# A nanobody against an oxalate-binding protein

The target is an oxalate-binding protein from Eubacteriales.

Target sequence: MPIFKEKNTMVAENRFGGNGSVVTTHVLDEELYNGQIKLYSMTTLKPGCSIGFHKHEGNTETYFILTGKGEYNDNGTITEVSANDSTFTADGESHGLANIGTEDLVFMALIVNNPK

Starting nanobody, numbered sequentially along the chain: QVQLVESGGGLVQAGGSLRLSCAASGYDISKANPGWYRQAPGKERELVAGIDPLFGSPYYADSVKGRFTISRDNAKNTVYLQMNSLKPEDTAVYYCAAQISFSSPHQYWGQGTQVTVSS

Predicted complex (target, then binder):
Amino acid sequence: MPIFKEKNTMVAENRFGGNGSVVTTHVLDEELYNGQIKLYSMTTLKPGCSIGFHKHEGNTETYFILTGKGEYNDNGTITEVSANDSTFTADGESHGLANIGTEDLVFMALIVNNPK
Amino acid sequence: QVQLVESGGGLVQAGGSLRLSCAASGYDISKANPGWYRQAPGKERELVAGIDPLFGSPYYADSVKGRFTISRDNAKNTVYLQMNSLKPEDTAVYYCAAQISFSSPHQYWGQGTQVTVSS
């Protein structure tokens, strides 16, 4: 219904054993997740920052890269991601993302809860 | 009004333990990004420990890892820092902090509690 111009932004440190800060901006008011979404965010990793390798249980996650380059760990396979790439981590799978570049790595993150 | 109130500081001998508490009011701490920071005389304020508000995982500065444990009790709206095996270099003012995002995201700080570790 409304246009959301002010958003909830939070900073977490060393997420899942990663390095540095993870800046998370919820693009919707969290009440609108309606138990279906755990996270819908624009997320920023500054150079050298990372989200550590972790497993999804009871949900799936997609990243969509807006800007920058990252090292993506897809269930143990290391690959590079860059702008316009999308990722998908299924329930029971694991992933991590590191900014190994010199510019900010900015991406959309969507965590969808499994159906009840 | 959001308030963070620290307690549990004091004087302790090296090798001893202290438990710091941070009671929050005016906001649900389970939706914040709570953490502990410290500032020694003549030094910059530094991160000690925090709790990821989305995933609930604790994180620690390398200098305290294995000795300090952060936890929270959401029913009491309180964050704790258990400090074990204290060293003289842990001497500092310890601050509770929380990033609380409303329409105007802001980091809130307590007034601090002094921890002094004597040899």

All structures and binding effects here are computed rather than observed.

## The CDR loops

Trial 1. The starting nanobody is the first template, and it has no reliable pose from which to read contacts. Does mutating it with N33W in CDR1, plus D52E and S57A in CDR2, improve predicted binding?

Result: No, it is a predicted regression. The variant also lacks a convincing pose, so contacts offer no explanation.

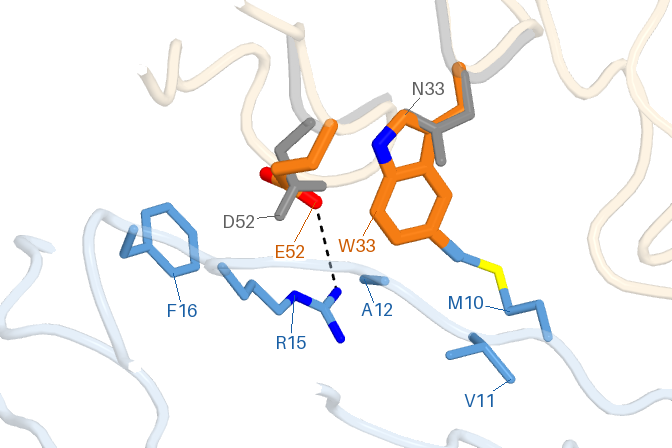
N33W and D52E near target M10, V11, A12, R15 and F16, with the old binder overlaid on the new pose (old side chains gray, new orange, target residues blue). Each close-up shows one of several predicted models, with close polar atoms joined by dashes; the text follows the consensus of the predictions, so the two can differ.

Trial 2. Do S101D, F102L and Q107F, all in CDR3 of the same unplaced template, reduce predicted affinity?

Result: No, predicted affinity increases, and this becomes the template. L102 rests against target M10 and forms a backbone-to-backbone hydrogen bond with target V11, while F107 lies against target E13. D101 makes no lasting contact. Pairing with the target's strand may anchor the loop, though no single mutation can be credited.

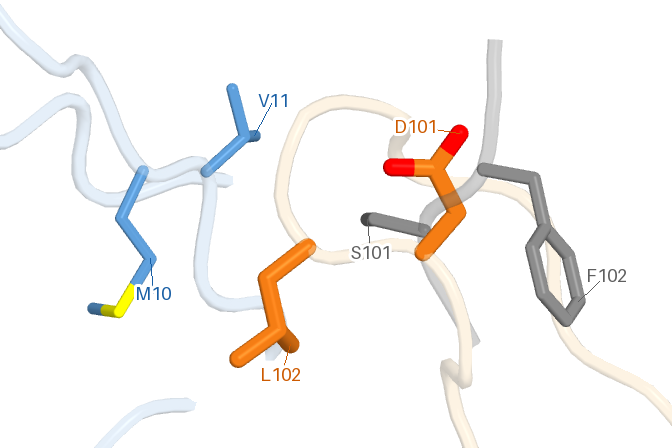
F102L and S101D near target M10 and V11, with the old binder overlaid on the new pose.

Trial 3. Binder N33 grazes target E13, D52 contacts target F16 and forms a salt bridge with R15, and L102 holds target M10 and V11. Are N33L, D52N and L102V harmful or helpful?

Result: Very harmful in the prediction, with no dependable pose left. Neutral asparagine cannot form the salt bridge, which is one plausible cause.

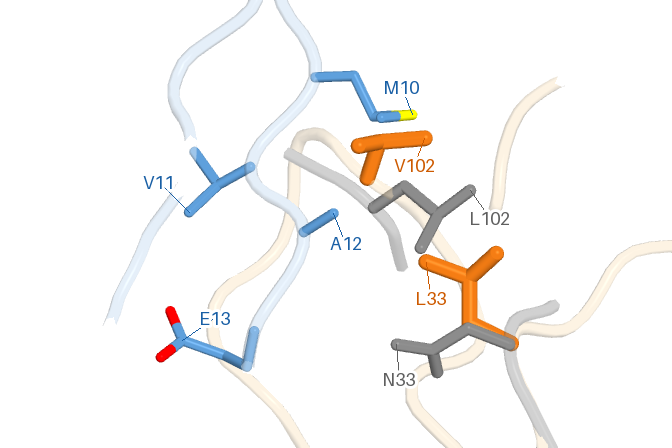
L102V and N33L near target M10 through E13, overlaid on the earlier design's pose.

Trial 4. Binder N33 lightly touches target E13, and P53 in CDR2 brushes target M10 and A12. Do N33D and P53L do anything to binding?

Result: Yes, they greatly weaken predicted binding, and the pose becomes uncertain. Aspartate may be repelled by the target's glutamate, and removing proline may loosen CDR2.

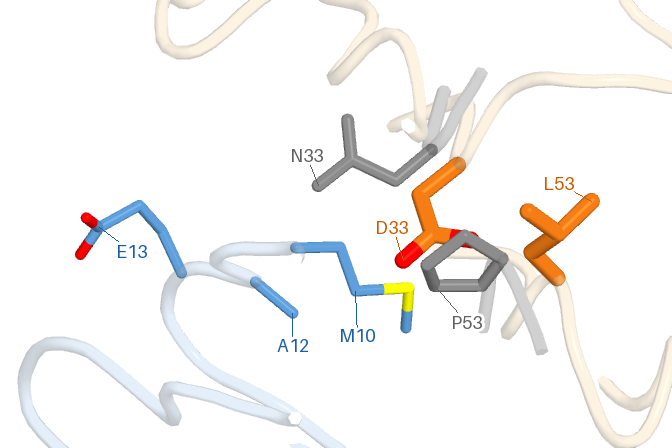
P53L and N33D near target M10, A12 and E13.

Trial 5. Binder N33 sits by target E13, D52 meets target R15 and F16, and S103 skims target T9 and V11. Does the N33K, D52P, S103D variant represent an improvement?

Result: No, a large predicted regression, with no trustworthy pose. As in trial 3, the acidic partner of target R15 is gone, though either other mutation could contribute.

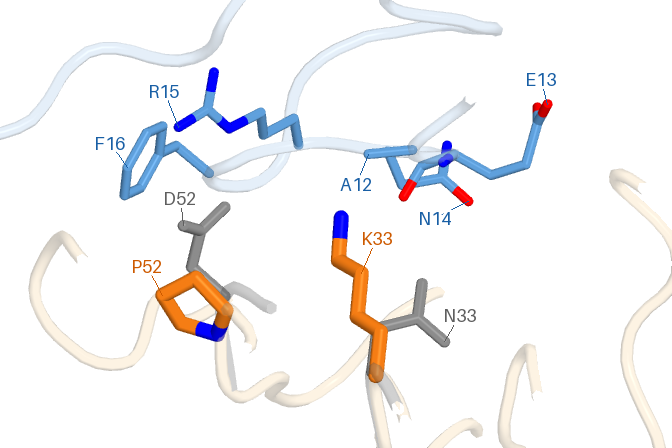
N33K and D52P near target A12 through F16, overlaid on the earlier design's pose.

Trial 6. Binder S57 just reaches target F16, and I100 in CDR3 has no regular contact. Do S57I and I100V reduce affinity?

Result: No, computed affinity rises, and both mutations join the template. Neither new residue holds a consistent contact here, so the contacts leave the gain unexplained.

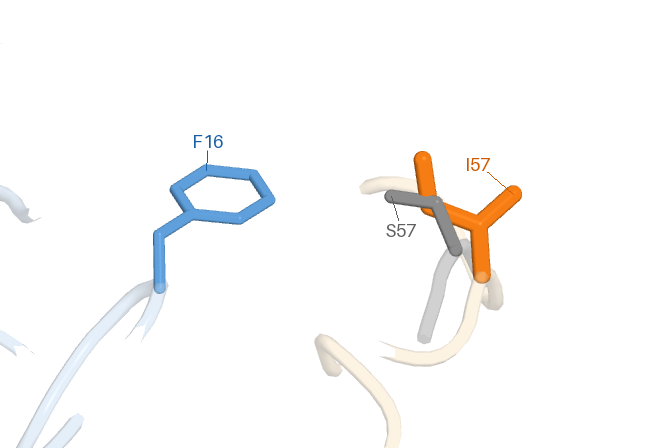
S57I near target F16.

Trial 7. Binder Q99 in CDR3 hydrogen-bonds to the backbone of target V11 and E13, and both Q99 and F107 lie against E13. Are Q99I and F107H harmful or helpful?

Result: Severely harmful to the modelled complex, which loses its reliable pose. Isoleucine has no amide to bond with the target's backbone, a likely part of the cost.

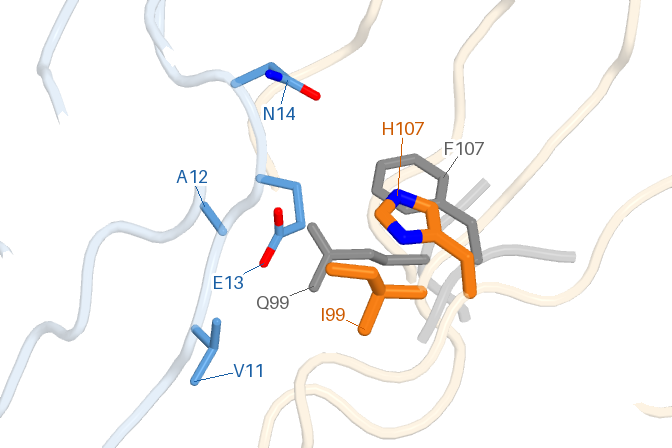
Q99I and F107H near target V11 through N14.

Trial 8. Binder P53 grazes target M10 and A12, and S104 grazes target V11. Do P53L and S104M do anything to binding?

Result: Yes, predicted binding weakens sharply. Neither new side chain settles on the target. Binder N33 and Q99 lose hydrogen bonds to the backbone of target E13, and L54 leaves target R15. Both P53L variants fare badly, hinting that proline supports the loop's shape.

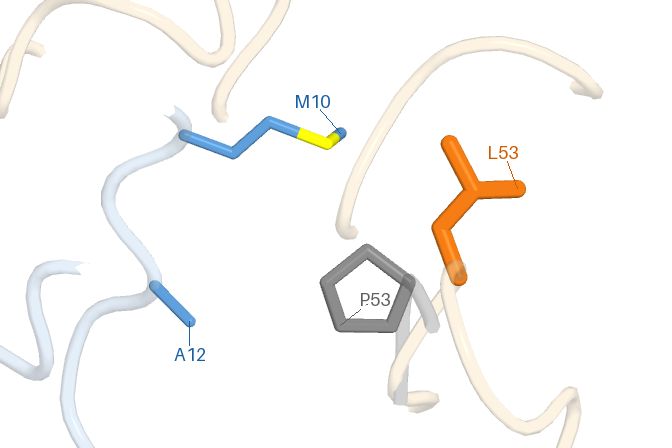
P53L near target M10 and A12.

Trial 9. In the template, N33 now hydrogen-bonds to the backbone of target E13, while L102 holds target M10 and V11. Does the N33A, L102Y variant improve binding?

Result: No, a large computed regression. Y102 keeps both of leucine's contacts, but A33 loses its hold. The missing hydrogen bond is the more visible suspect, although tyrosine's bulk could also matter.

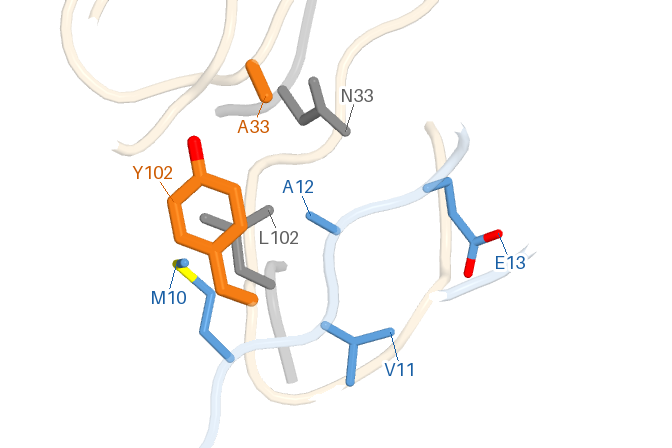
L102Y and N33A near target M10 through E13.

## Around target N14 and F16

Trial 10. Binder F55 in CDR2 lies against target F16, K38, H56 and I111, and F107 against target E13. Do F55I and F107K reduce affinity?

Result: No, predicted affinity increases greatly, making this the template. I55 keeps target F16, K38 and I111 and adds a hydrogen bond from its backbone to K38. K107 hydrogen-bonds to target N14, while binder Y37 and Y59 lose their bonds to that residue. Binder L54 gains target T24. The smaller isoleucine may seat CDR2 better and lysine may suit the polar N14, but their shares cannot be separated.

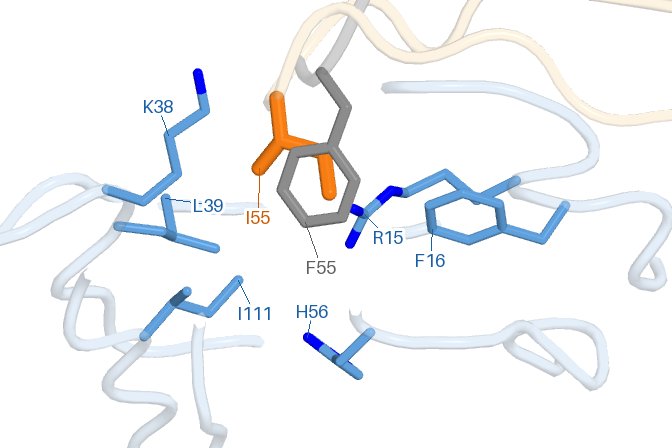
F55I among target R15, F16, K38, L39, H56 and I111.

Trial 11. Binder Q99 bonds to the backbone of target V11 and E13, and S103 brushes V11. Are Q99N and S103G harmful or helpful?

Result: Very harmful, by prediction. G103 still brushes V11 and N99 still touches E13, but the hydrogen bonds from position 99 vanish. Asparagine carries the same amide on a shorter arm, so reach probably matters.

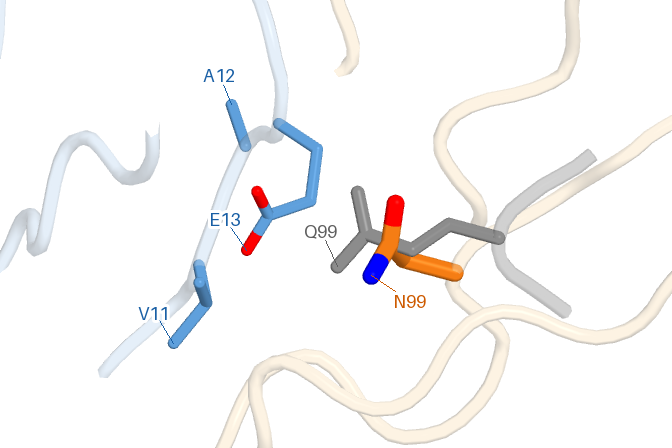
Q99N near target V11, A12 and E13.

Trial 12. Binder Y59 in CDR2 rests on target F16, and Q99 grips the backbone of target V11 and E13. Do Y59F and Q99G do anything to binding?

Result: Yes, modelled binding is much weaker. F59 spreads across target N14, R15 and F16, but G99 has no stable contact, and binder N33 and K107 lose their hydrogen bonds. Gains elsewhere, including a bond from binder Y37 to target N14, apparently cannot replace this polar network.

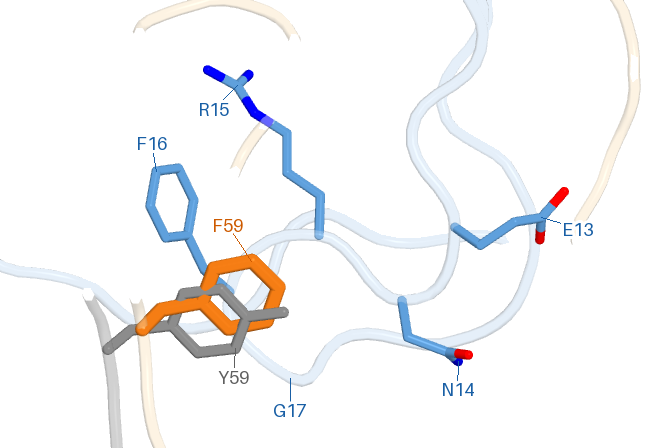
Y59F near target E13 through G17.

Trial 13. Binder I55 contacts target F16, K38 and I111, while S103 skims target V11. Does the I55V, S103K variant represent an improvement?

Result: No; predicted binding is about the same, and the template stays. V55 keeps its contacts with target K38 but gives up F16 and I111. K103 hydrogen-bonds to target N8 and the backbone of T9, and binder Y59 regains its bond to the backbone of target N14. New polar contacts may offset the lost hydrophobic ones.

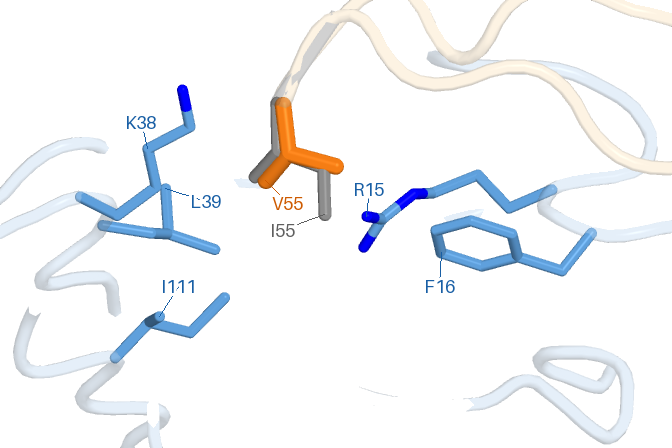
I55V among target R15, F16, K38, L39 and I111.

## The strand from target M10 to E13 and its surroundings

Trial 14. Binder Q99 bonds to the backbone of target V11 and E13, and K107 to target N14. Do Q99G and K107F reduce affinity?

Result: Yes, predicted affinity falls steeply and the pose shifts. G99 only grazes V11, F107 lies against E13, and binder N33 and P105 lose their E13 contacts. Neither new side chain can hydrogen-bond, which probably frees the nanobody to slide.

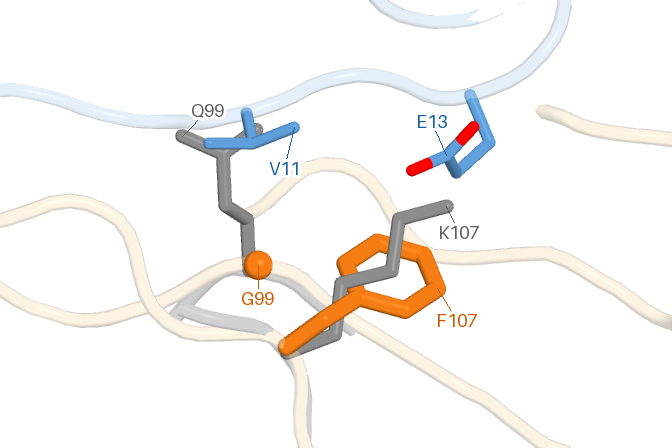
Q99G and K107F near target V11 and E13, with the old binder overlaid on the new pose.

Trial 15. Binder N33 bonds to the backbone of target E13, and L102 holds target M10 and V11. Are N33G and L102R harmful or helpful?

Result: Very harmful to the computed complex. R102 keeps leucine's contacts and adds a salt bridge with target E30. However, G33 loses contact, binder Q99 no longer presses against E13, and K107 releases target N14. The added bridge seems insufficient to cover those losses.

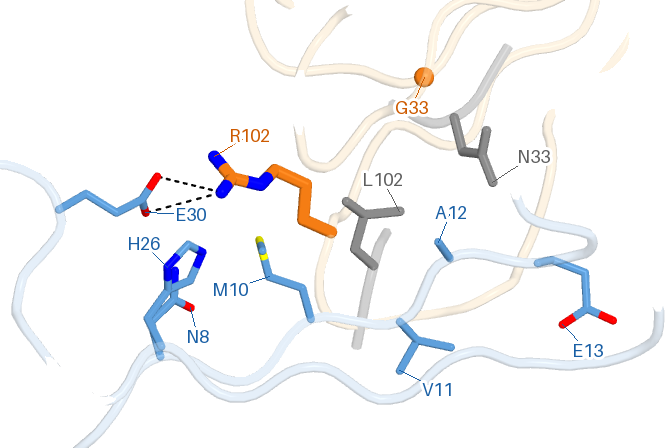
L102R and N33G near target N8, M10 through E13, H26 and E30.

Trial 16. Binder N33 bonds to the backbone of target E13, and I57 now rests on target F16. Do N33T and I57L do anything to binding?

Result: Yes, they are expected to weaken it greatly. T33 has no lasting contact, and L57 leaves F16 to brush target K55. Threonine may lack the reach for the bond, and leucine's different branching may fit the aromatic ring less well.

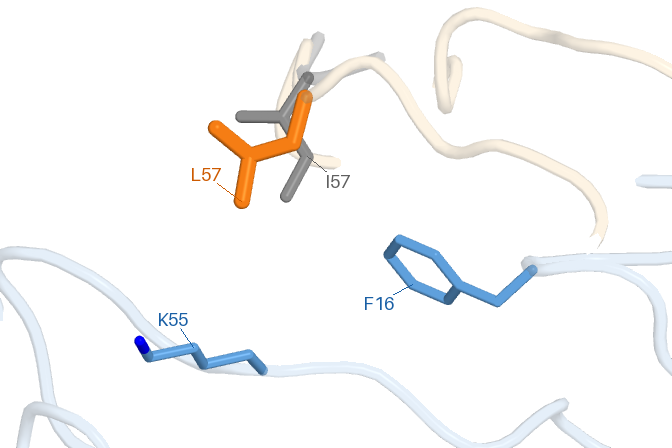
I57L near target F16 and K55.

Trial 17. Binder L54 in CDR2 lies against target M10, R15 and T24, and N33 bonds to the backbone of target E13. Does the N33Q, L54Q variant improve binding?

Result: No, a large predicted regression. Q33 keeps the bond, and Q54 keeps leucine's neighbours while adding a hydrogen bond to T24. Binder Q99 stops pressing against E13, but the contacts hardly explain so large a drop. Burying a polar amide beside methionine may be costly.

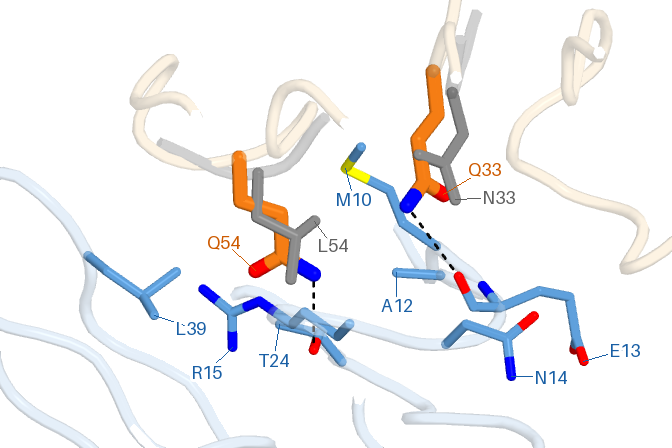
L54Q and N33Q near target M10, A12 through R15, T24 and L39.

Trial 18. Binder N33 bonds to the backbone of target E13, and K107 to target N14. Do N33D and K107Q reduce affinity?

Result: Yes, computed affinity drops markedly. D33 only grazes E13, and Q107 finds no regular partner. Both hydrogen bonds disappear, and the added negative charge probably sits poorly near the target's glutamate.

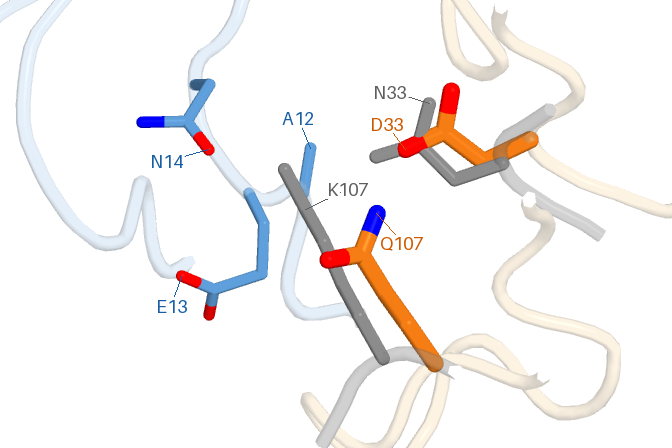
N33D and K107Q near target A12, E13 and N14.

Trial 19. Binder N33 bonds to the backbone of target E13, and S103 lightly touches target V11. Are N33R and S103Y harmful or helpful?

Result: Severely harmful in the prediction, with no credible pose remaining. Both side chains are much larger and may crowd the target's strand, though no contacts are available to confirm it.

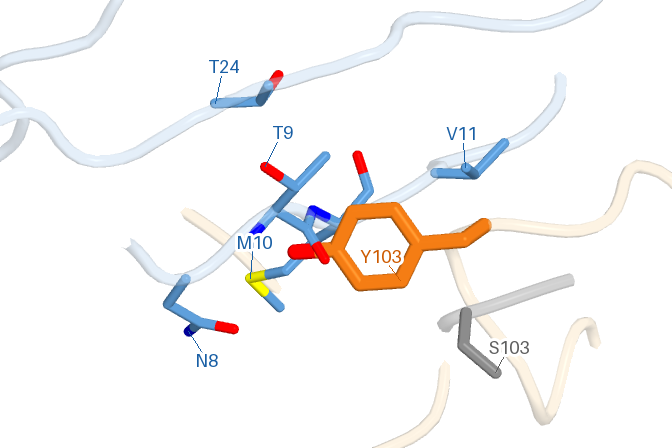
S103Y near target N8 through V11 and T24, overlaid on the earlier design's pose.

## What this target wants from a binder

The best design comes from trial 10 and carries F55I, S57I, I100V, S101D, F102L and Q107K relative to the start. It has a confidently modelled interface and is predicted to bind far better.

Final sequence: QVQLVESGGGLVQAGGSLRLSCAASGYDISKANPGWYRQAPGKERELVAGIDPLIGIPYYADSVKGRFTISRDNAKNTVYLQMNSLKPEDTAVYYCAAQVDLSSPHKYWGQGTQVTVSS

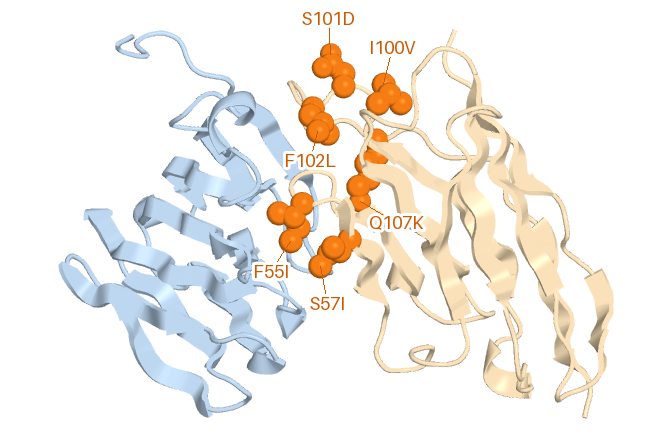
The final complex, with the target pale blue, the binder pale orange and side chains that differ from the start as orange spheres.

The predictions favor hydrogen bonds to the exposed backbone of target V11 and E13. Binder N33 and Q99 supply amides of suitable length, while L102 pairs its backbone with V11 and covers target M10. Binder P105 rests on E13, and K107 reaches target N14.

In CDR2, they favor acidic D52 opposite target R15 and hydrophobic side chains nearby: L54 against target M10, R15 and T24, and I55, I57 and Y59 around target F16. I55 also meets target K38 and I111. Valine at binder position 55 is tolerated when paired with lysine at 103.

The predictions disfavor replacing binder N33, Q99, D52 or P53, since every such variant fares worse, although each also carries other mutations. They also argue against trading the established backbone bonds for new contacts elsewhere, as neither extra packing nor an added salt bridge makes up the loss.